# Substitutions in a nanobody against a DUF1902 domain-containing protein

The target was a DUF1902 domain-containing protein, or possibly one domain of it. Its site spanned several strands, the adjoining loops and a helical surface.

Target sequence: MERLVNIHIEKLSEGLYLATSEEVPGLVAQGRTVAEAVEIARDVIRKLLEAREERQNTAVKFLPLPNSFDYSLIIGS

Starting nanobody sequence: QVQLQESGGGLVQAGSSLRLACAATGSNFRTLGMGWYRQAPGKQRGMVAIILGDVYINYADSVKGRFTISRDNAKNTVYLQMNSLKPEDTATYYCHAITTPRGGPRRNAKEYWGQGTQVTVSS

The predicted pose of the binder on its target:
Amino acid sequence: MERLVNIHIEKLSEGLYLATSEEVPGLVAQGRTVAEAVEIARDVIRKLLEAREERQNTAVKFLPLPNSFDYSLIIGS
Amino acid sequence: QVQLQESGGGLVQAGSSLRLACAATGSNFRTLGMGWYRQAPGKQRGMVAIILGDVYINYADSVKGRFTISRDNAKNTVYLQMNSLKPEDTATYYCHAITTPRGGPRRNAKEYWGQGTQVTVSS
Repeated sequence: MERLVNIHIEKLSEGLYLATSEEVPGLVAQGRTVAEAVEIARDVIRKLLEAREERQNTAVKFLPLPNSFDYSLIIGS
Repeated sequence: QVQLQESGGGLVQAGSSLRLACAATGSNFRTLGMGWYRQAPGKQRGMVAIILGDVYINYADSVKGRFTISRDNAKNTVYLQMNSLKPEDTATYYCHAITTPRGGPRRNAKEYWGQGTQVTVSS
């Protein structure tokens, strides 16, 4: 079941991108591109959800996937 | 304001081990991640090992299997255990921290760097 999580992207010094989220308090990821930071963030979220299922903690706030929405795709050159 | 203090550097022979430590001190901040970077003379500063949030650890390929990063959250301290040291590991090692204000949103990250600790590995 797919669900939505908002993430925040900031550009760091040294040309790196940082991904964080208010909905996923333990999420911190970084990558050399926005796409990489997003992929690592997705992987980190999976790990955090696995750990919280073991403790039965449901602090993560997911949004349901709507039937229709716009999606911004990041593409490299 | 956050300050980082590195320790544990020194001169050792190839094959030896060292453990670096970096403590983050200050008030009103939350640490999102910490890591170690290194810079040898004439080289650019490069990532060695980082630990972000609770679950993400990454290493430079050149140190995988030899170096281990760990963190003591109670002390806001990160460690780098360096085993099987090689002459090419010779560098100034800098601690790096990413923080946000305590009690605030997890955005608007601030970066801090330590003064560096020298590691010299002789053959």

Residues are numbered sequentially along each chain, not by an antibody scheme. All structures and outcomes were computed, and no experiment supports any statement about binding. Each trial altered the best design so far, called the template, and was compared with it.

## Trial 1: P105N and N108K

In the binder's CDR3 loop, Pro105 grazed target Glu22, and Asn108 made a backbone hydrogen bond to target Glu10. Replacing them with asparagine and lysine brought a large predicted loss. The variant could not be placed reliably on the target, and neither substitution could be blamed alone.

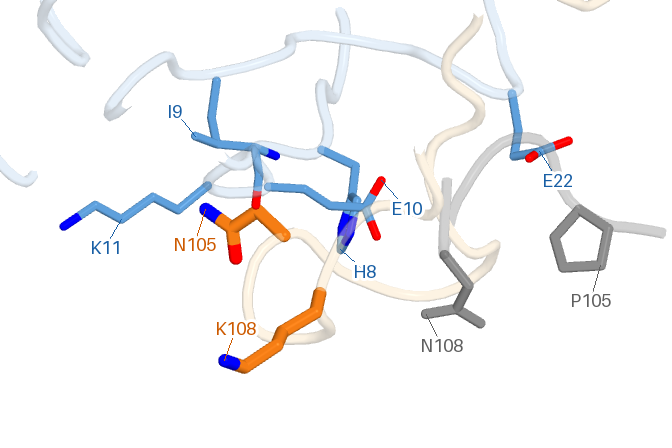
P105N and N108K are overlaid on the template's pose near target His8, Glu10 and Glu22, with old side chains gray, new ones orange and target residues blue. Only one of the repeated predictions is pictured each time, with dashes for its possible hydrogen bonds; some don't hold up in repeat predictions, and the text doesn't count them.

## Trial 2: P105S and R106P

Serine replaced Pro105, and proline replaced its neighbor Arg106, which lay against target Glu22 and Pro25 and made hydrogen bonds involving backbone atoms with Thr20, Glu22 and Pro25. The pair ranked lower.

Ser105 hydrogen-bonded to Glu22, Pro106 touched only Thr20, and binder Arg45 reached target Glu14. However, binder Asn108 and Ala109 both lost their backbone bonds to Glu10, suggesting that the loop had shifted along the strand.

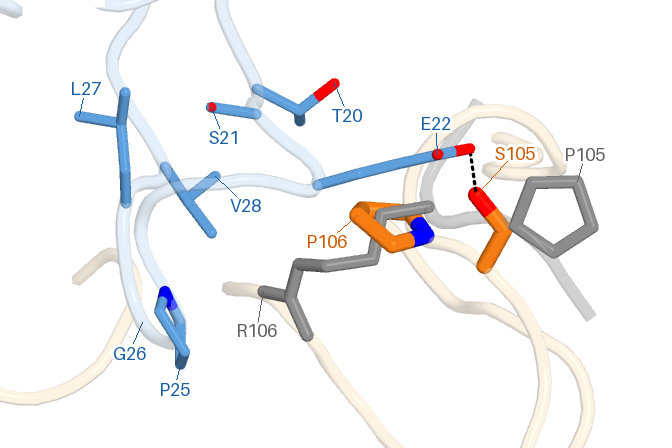
R106P and P105S are shown with target Thr20, Glu22 and Pro25.

## Trial 3: T100A and R106P

Binder Thr100, which had no lasting target contact, became alanine, while proline again replaced Arg106 beside target Thr20, Glu22 and Pro25. Predicted affinity decreased sharply. No dependable pose emerged, so contacts could not explain the result.

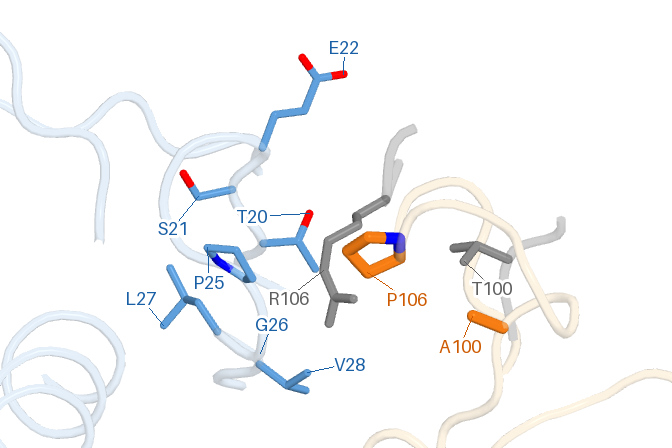
R106P and T100A are shown with target Thr20, Glu22 and Pro25.

## Trial 4: G53R and N108D

Gly53, in the binder's CDR2, lightly brushed target Gly26 and Val28. It became arginine, and Asn108, backbone-bonded to target Glu10, became aspartate. This variant was far inferior by the score and had no trustworthy pose. Arginine may have been too bulky, or aspartate may have been repelled by Glu10; the trial could not separate these possibilities.

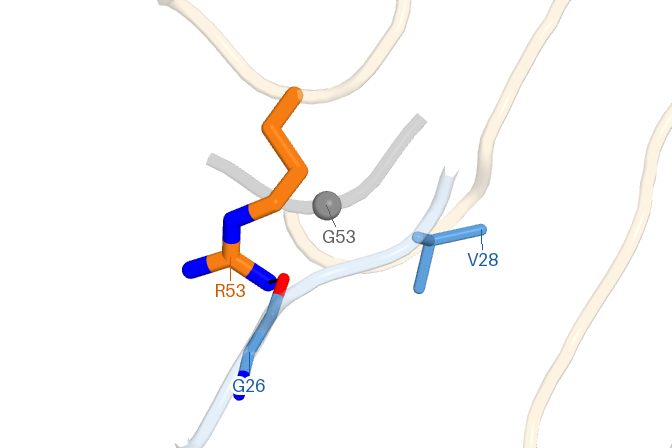
G53R is shown beside target Gly26 and Val28.

## Trial 5: L52F and R106Q

Leu52 in CDR2 rested on target Val28, Ala29 and Gln30. It was enlarged to phenylalanine, while glutamine replaced Arg106 next to target Glu22 and Pro25. Together they were expected to reduce affinity greatly. The binding geometry became uncertain, leaving both the added bulk and the removed positive charge as possible causes.

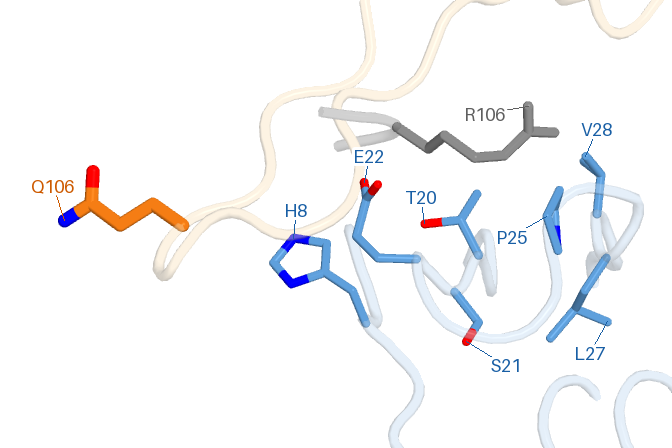
R106Q is overlaid on the template's pose near target Thr20, Glu22 and Pro25.

## Trial 6: L52F and G53F

Phenylalanine replaced both binder Leu52, on the target's Val28 to Gln30 stretch, and Gly53, next to Gly26 and Val28. The design ranked much lower, without a credible pose. Two adjacent aromatic rings may have needed more room than this surface offered.

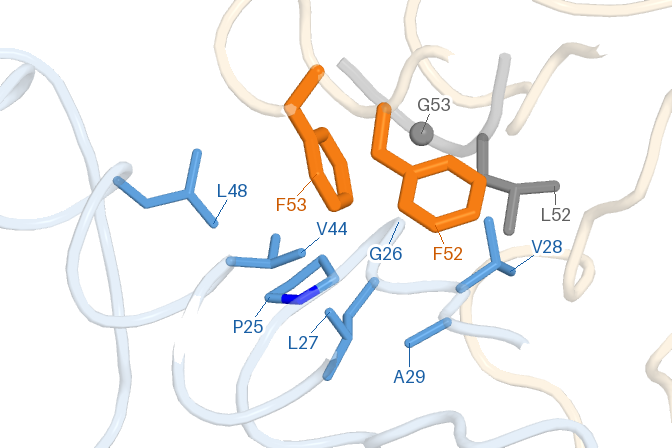
L52F and G53F are shown with target Gly26, Val28, Ala29, Val44 and Leu48.

## Trial 7: G53T

Binder Gly53, in slight contact with target Gly26 and Val28, was changed to threonine alone. A large predicted loss followed, and the complex could not be modelled with confidence. Glycine fits tight spaces and adopts backbone angles that other residues resist. Either property could explain why variants with threonine, arginine or phenylalanine here all fared poorly.

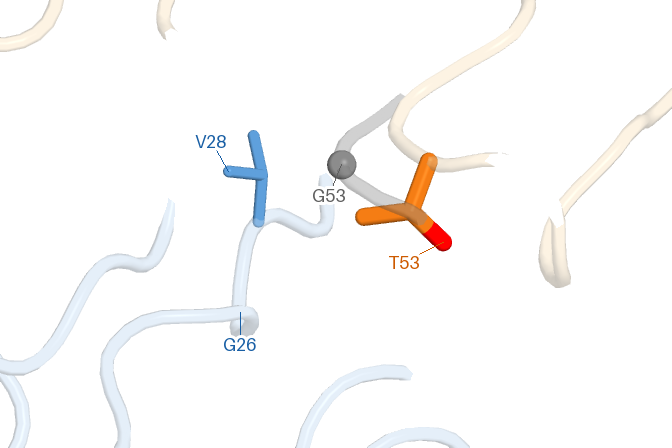
G53T is overlaid on the template's pose beside target Gly26 and Val28.

## Trial 8: V55I and R106P

Val55 in CDR2 sat against the target's helical residues Val44 and Leu48. It became isoleucine, and proline replaced Arg106 at target Thr20, Glu22 and Pro25. Predicted affinity increased, and the variant became the template.

Ile55 kept both contacts and also reached Lys47. Pro106 retained a backbone bond to Thr20 and lay against Thr20 and Glu22. Binder Asp54 settled against target Gly26, and Pro105 against Glu22. Isoleucine's extra carbon plausibly covered the helix better, while consecutive prolines may have stiffened CDR3. Neither substitution was isolated, and R106P had also appeared in two lower-ranking variants, so its effect may have depended on its partners.

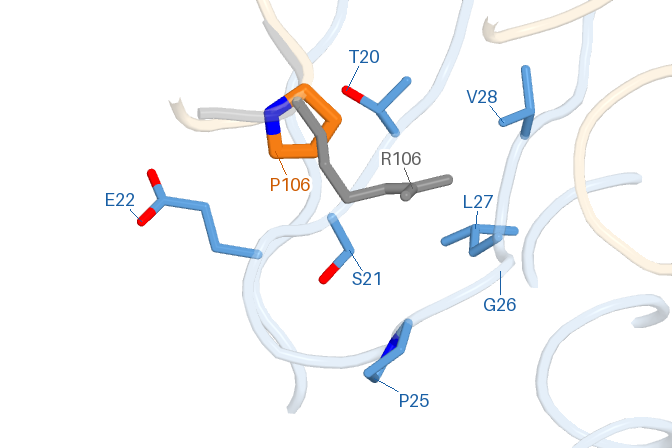
R106P is shown with target Thr20, Glu22 and Pro25.

## Trial 9: L32H

Leu32, in the binder's CDR1, leaned on target Val28. Histidine in its place was expected to reduce affinity substantially. No reliable pose was found, but a polar ring would plausibly suit valine's nonpolar side chain less well than leucine did.

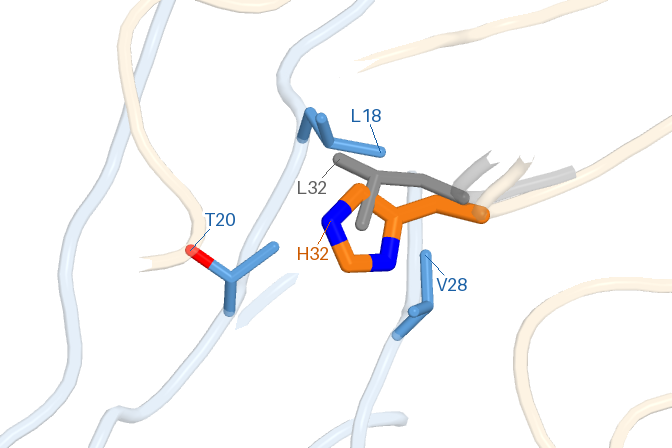
L32H is shown near target Leu18, Thr20 and Val28.

## Trial 10: P105T

Binder Pro105, now resting against target Glu22, was exchanged for threonine. The variant ranked far lower. Thr105 still touched Glu22, and binder Arg107 even gained a hydrogen bond to target His8, so the contacts did not explain the loss. Proline's backbone restraint may have mattered, which would also fit the losses in the asparagine and serine variants.

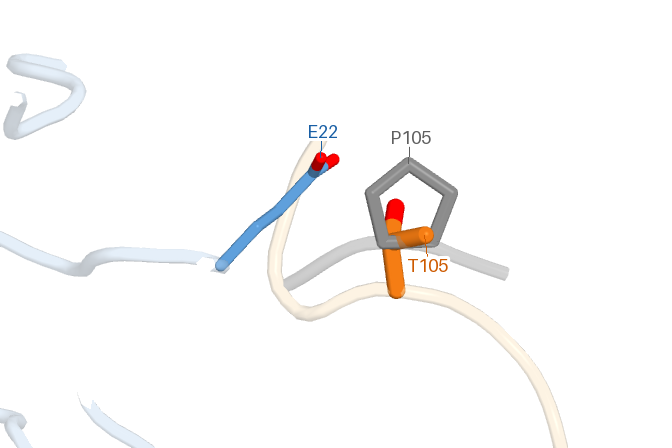
P105T is shown beside target Glu22.

## Trial 11: E111V

Glu111 in CDR3 lay against target Leu12 and hydrogen-bonded to Ser13, including its backbone. With valine there, predicted affinity fell steeply and no convincing pose remained. Valine's side chain cannot accept hydrogen bonds, so the binder probably lost its attachment at Ser13.

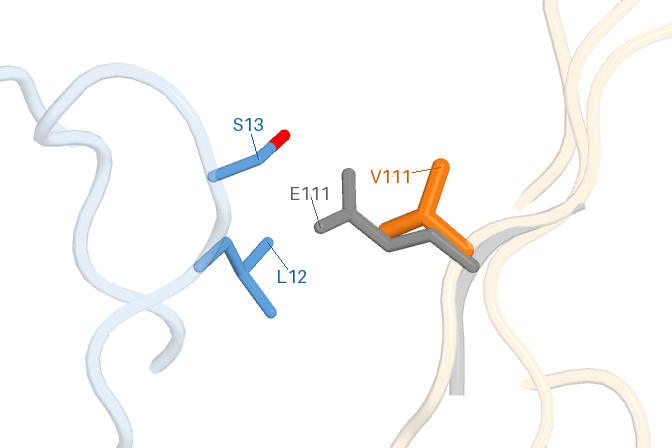
E111V is overlaid on the template's pose beside target Leu12 and Ser13.

## Trial 12: L52F

Phenylalanine replaced binder Leu52, which covered target Val28, Ala29 and Gln30, this time without a second substitution. The result was much inferior by the score.

Phe52 touched Val28 and Gln30 but not Ala29. Binder Asp54 also lost its packing against target Gly26 and the backbone-to-backbone hydrogen bond between them. The larger ring seemed to hold CDR2 away from the target, consistent with both earlier L52F variants.

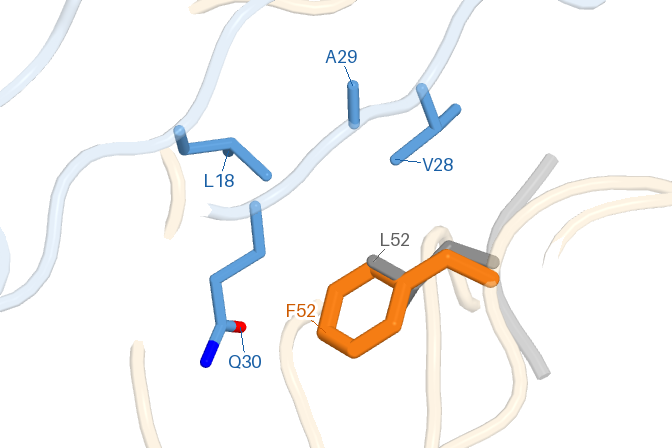
L52F is shown with target Leu18, Val28, Ala29 and Gln30.

## Trial 13: E111D

Binder Glu111, which contacted target Leu12 and hydrogen-bonded to Ser13, was shortened to aspartate. This gave a predicted gain and was carried into the template.

Asp111 kept those interactions and added packing against Ser13. In the binder's framework, Trp113 gained a hydrogen bond to Ser13 and Tyr37 one to target Gln30. Binder Ile98 reached Leu12, although Pro106 lost contact with Glu22. Unlike valine, aspartate preserved the carboxylate, and its shorter reach may have drawn the surfaces closer.

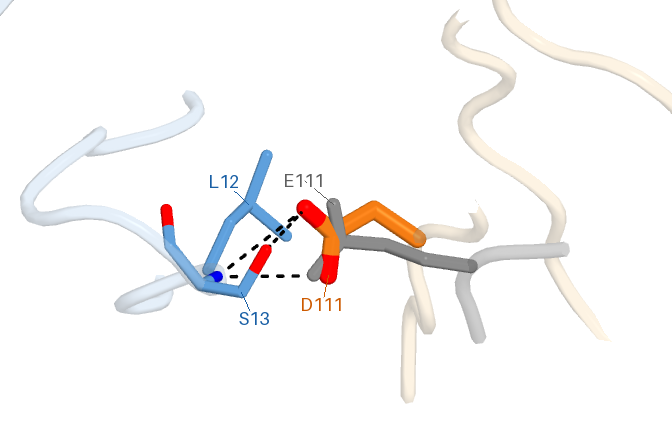
E111D is shown with target Leu12 and Ser13.

## Trial 14: L32A and I55F

Binder Leu32, on target Val28, was trimmed to alanine, while Ile55, on Val44, Lys47 and Leu48, grew to phenylalanine. A large decrease in predicted affinity resulted.

Both new residues kept the same partners. Binder Tyr37 and Arg45 reached target Leu16 and Glu14 respectively, and binder Tyr56 hydrogen-bonded to target Asp43. But Leu52 lost Gln30, and Asp54 lost its backbone bond and packing with Gly26. As with L52F, the loss coincided with separation from Gly26, suggesting a displaced CDR2, though either substitution could have been responsible.

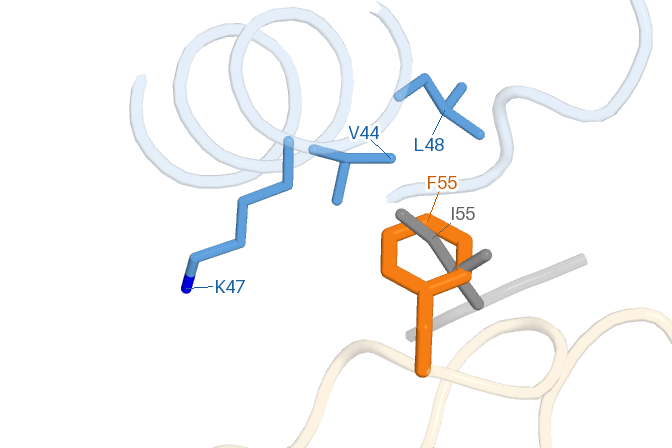
I55F is shown against target Val44, Lys47 and Leu48.

## Trial 15: P106D

Binder Pro106 lay against target Thr20 and made a backbone hydrogen bond to it. Substituting aspartate ranked the design far lower and left its pose unresolved. A negative charge near target Glu22 was probably unfavorable, and the loop may also have become more flexible.

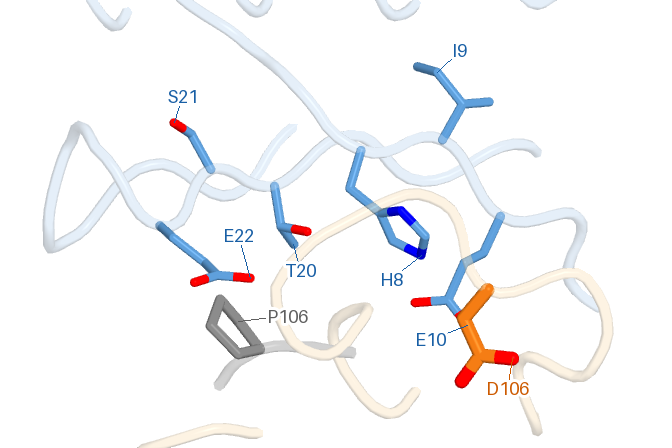
P106D is overlaid on the template's pose near target His8, Glu10, Thr20 and Glu22.

## Trial 16: T99V

Thr99 in CDR3, which had no persistent target contact, became the similarly shaped but nonpolar valine. The substitution was expected to enhance affinity and was kept.

Val99 made no lasting contact either. Binder Arg107 gained a hydrogen bond to target His8, while binder Ile50 lost contact with Gln30. Because the His8 bond had also accompanied the P105T loss, it was not a sufficient explanation. Valine may instead have steadied the loop from within.

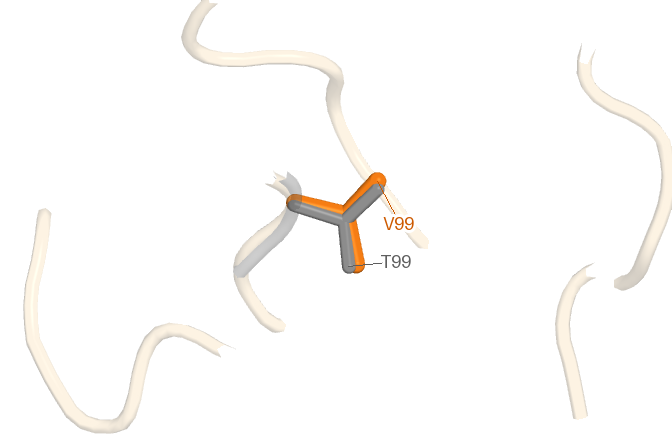
T99V is shown with no target residue close enough to be drawn.

## The final design

The best design carried V55I, T99V, R106P and E111D. It ranked far higher than the start, and its interface was predicted with confidence.

Final sequence: QVQLQESGGGLVQAGSSLRLACAATGSNFRTLGMGWYRQAPGKQRGMVAIILGDIYINYADSVKGRFTISRDNAKNTVYLQMNSLKPEDTATYYCHAIVTPRGGPPRNAKDYWGQGTQVTVSS

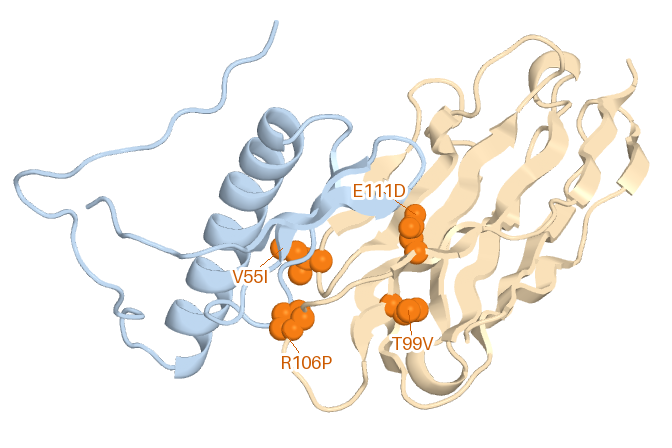
The whole final complex is shown with the target pale blue, the binder pale orange and side chains that differ from the start as orange spheres.

## What this target wants from a binder

The predictions favored medium-sized aliphatic side chains across CDR1 and CDR2: Leu32 on target Val28, Leu52 on Val28 to Gln30, and Ile55 on the helix at Val44, Lys47 and Leu48. They also favored glycine at binder position 53 and an intact backbone bond between Asp54 and target Gly26. Binder Tyr56, on target Ile40 and Val44, and Tyr37, bonded to Gln30, contributed contacts but were never varied.

In CDR3, the preferred arrangement had a short carboxylate at 111 bonding to target Ser13, supported by Ile98 on Leu12 and Leu18 and by framework Trp113. Prolines at 105 and 106 met target Glu22 and Thr20, and valine at 99 apparently helped indirectly. Binder Asn108 and Ala109 held Glu10 through backbone bonds, while Arg107, also never varied, engaged His8 and formed a salt bridge with Glu22.

The predictions argued against phenylalanine at binder position 52, replacing Gly53 or Pro105, histidine at 32, aspartate at 106 and valine at 111. New contacts did not rescue variants that lost the backbone bonds to target Glu10 or Gly26.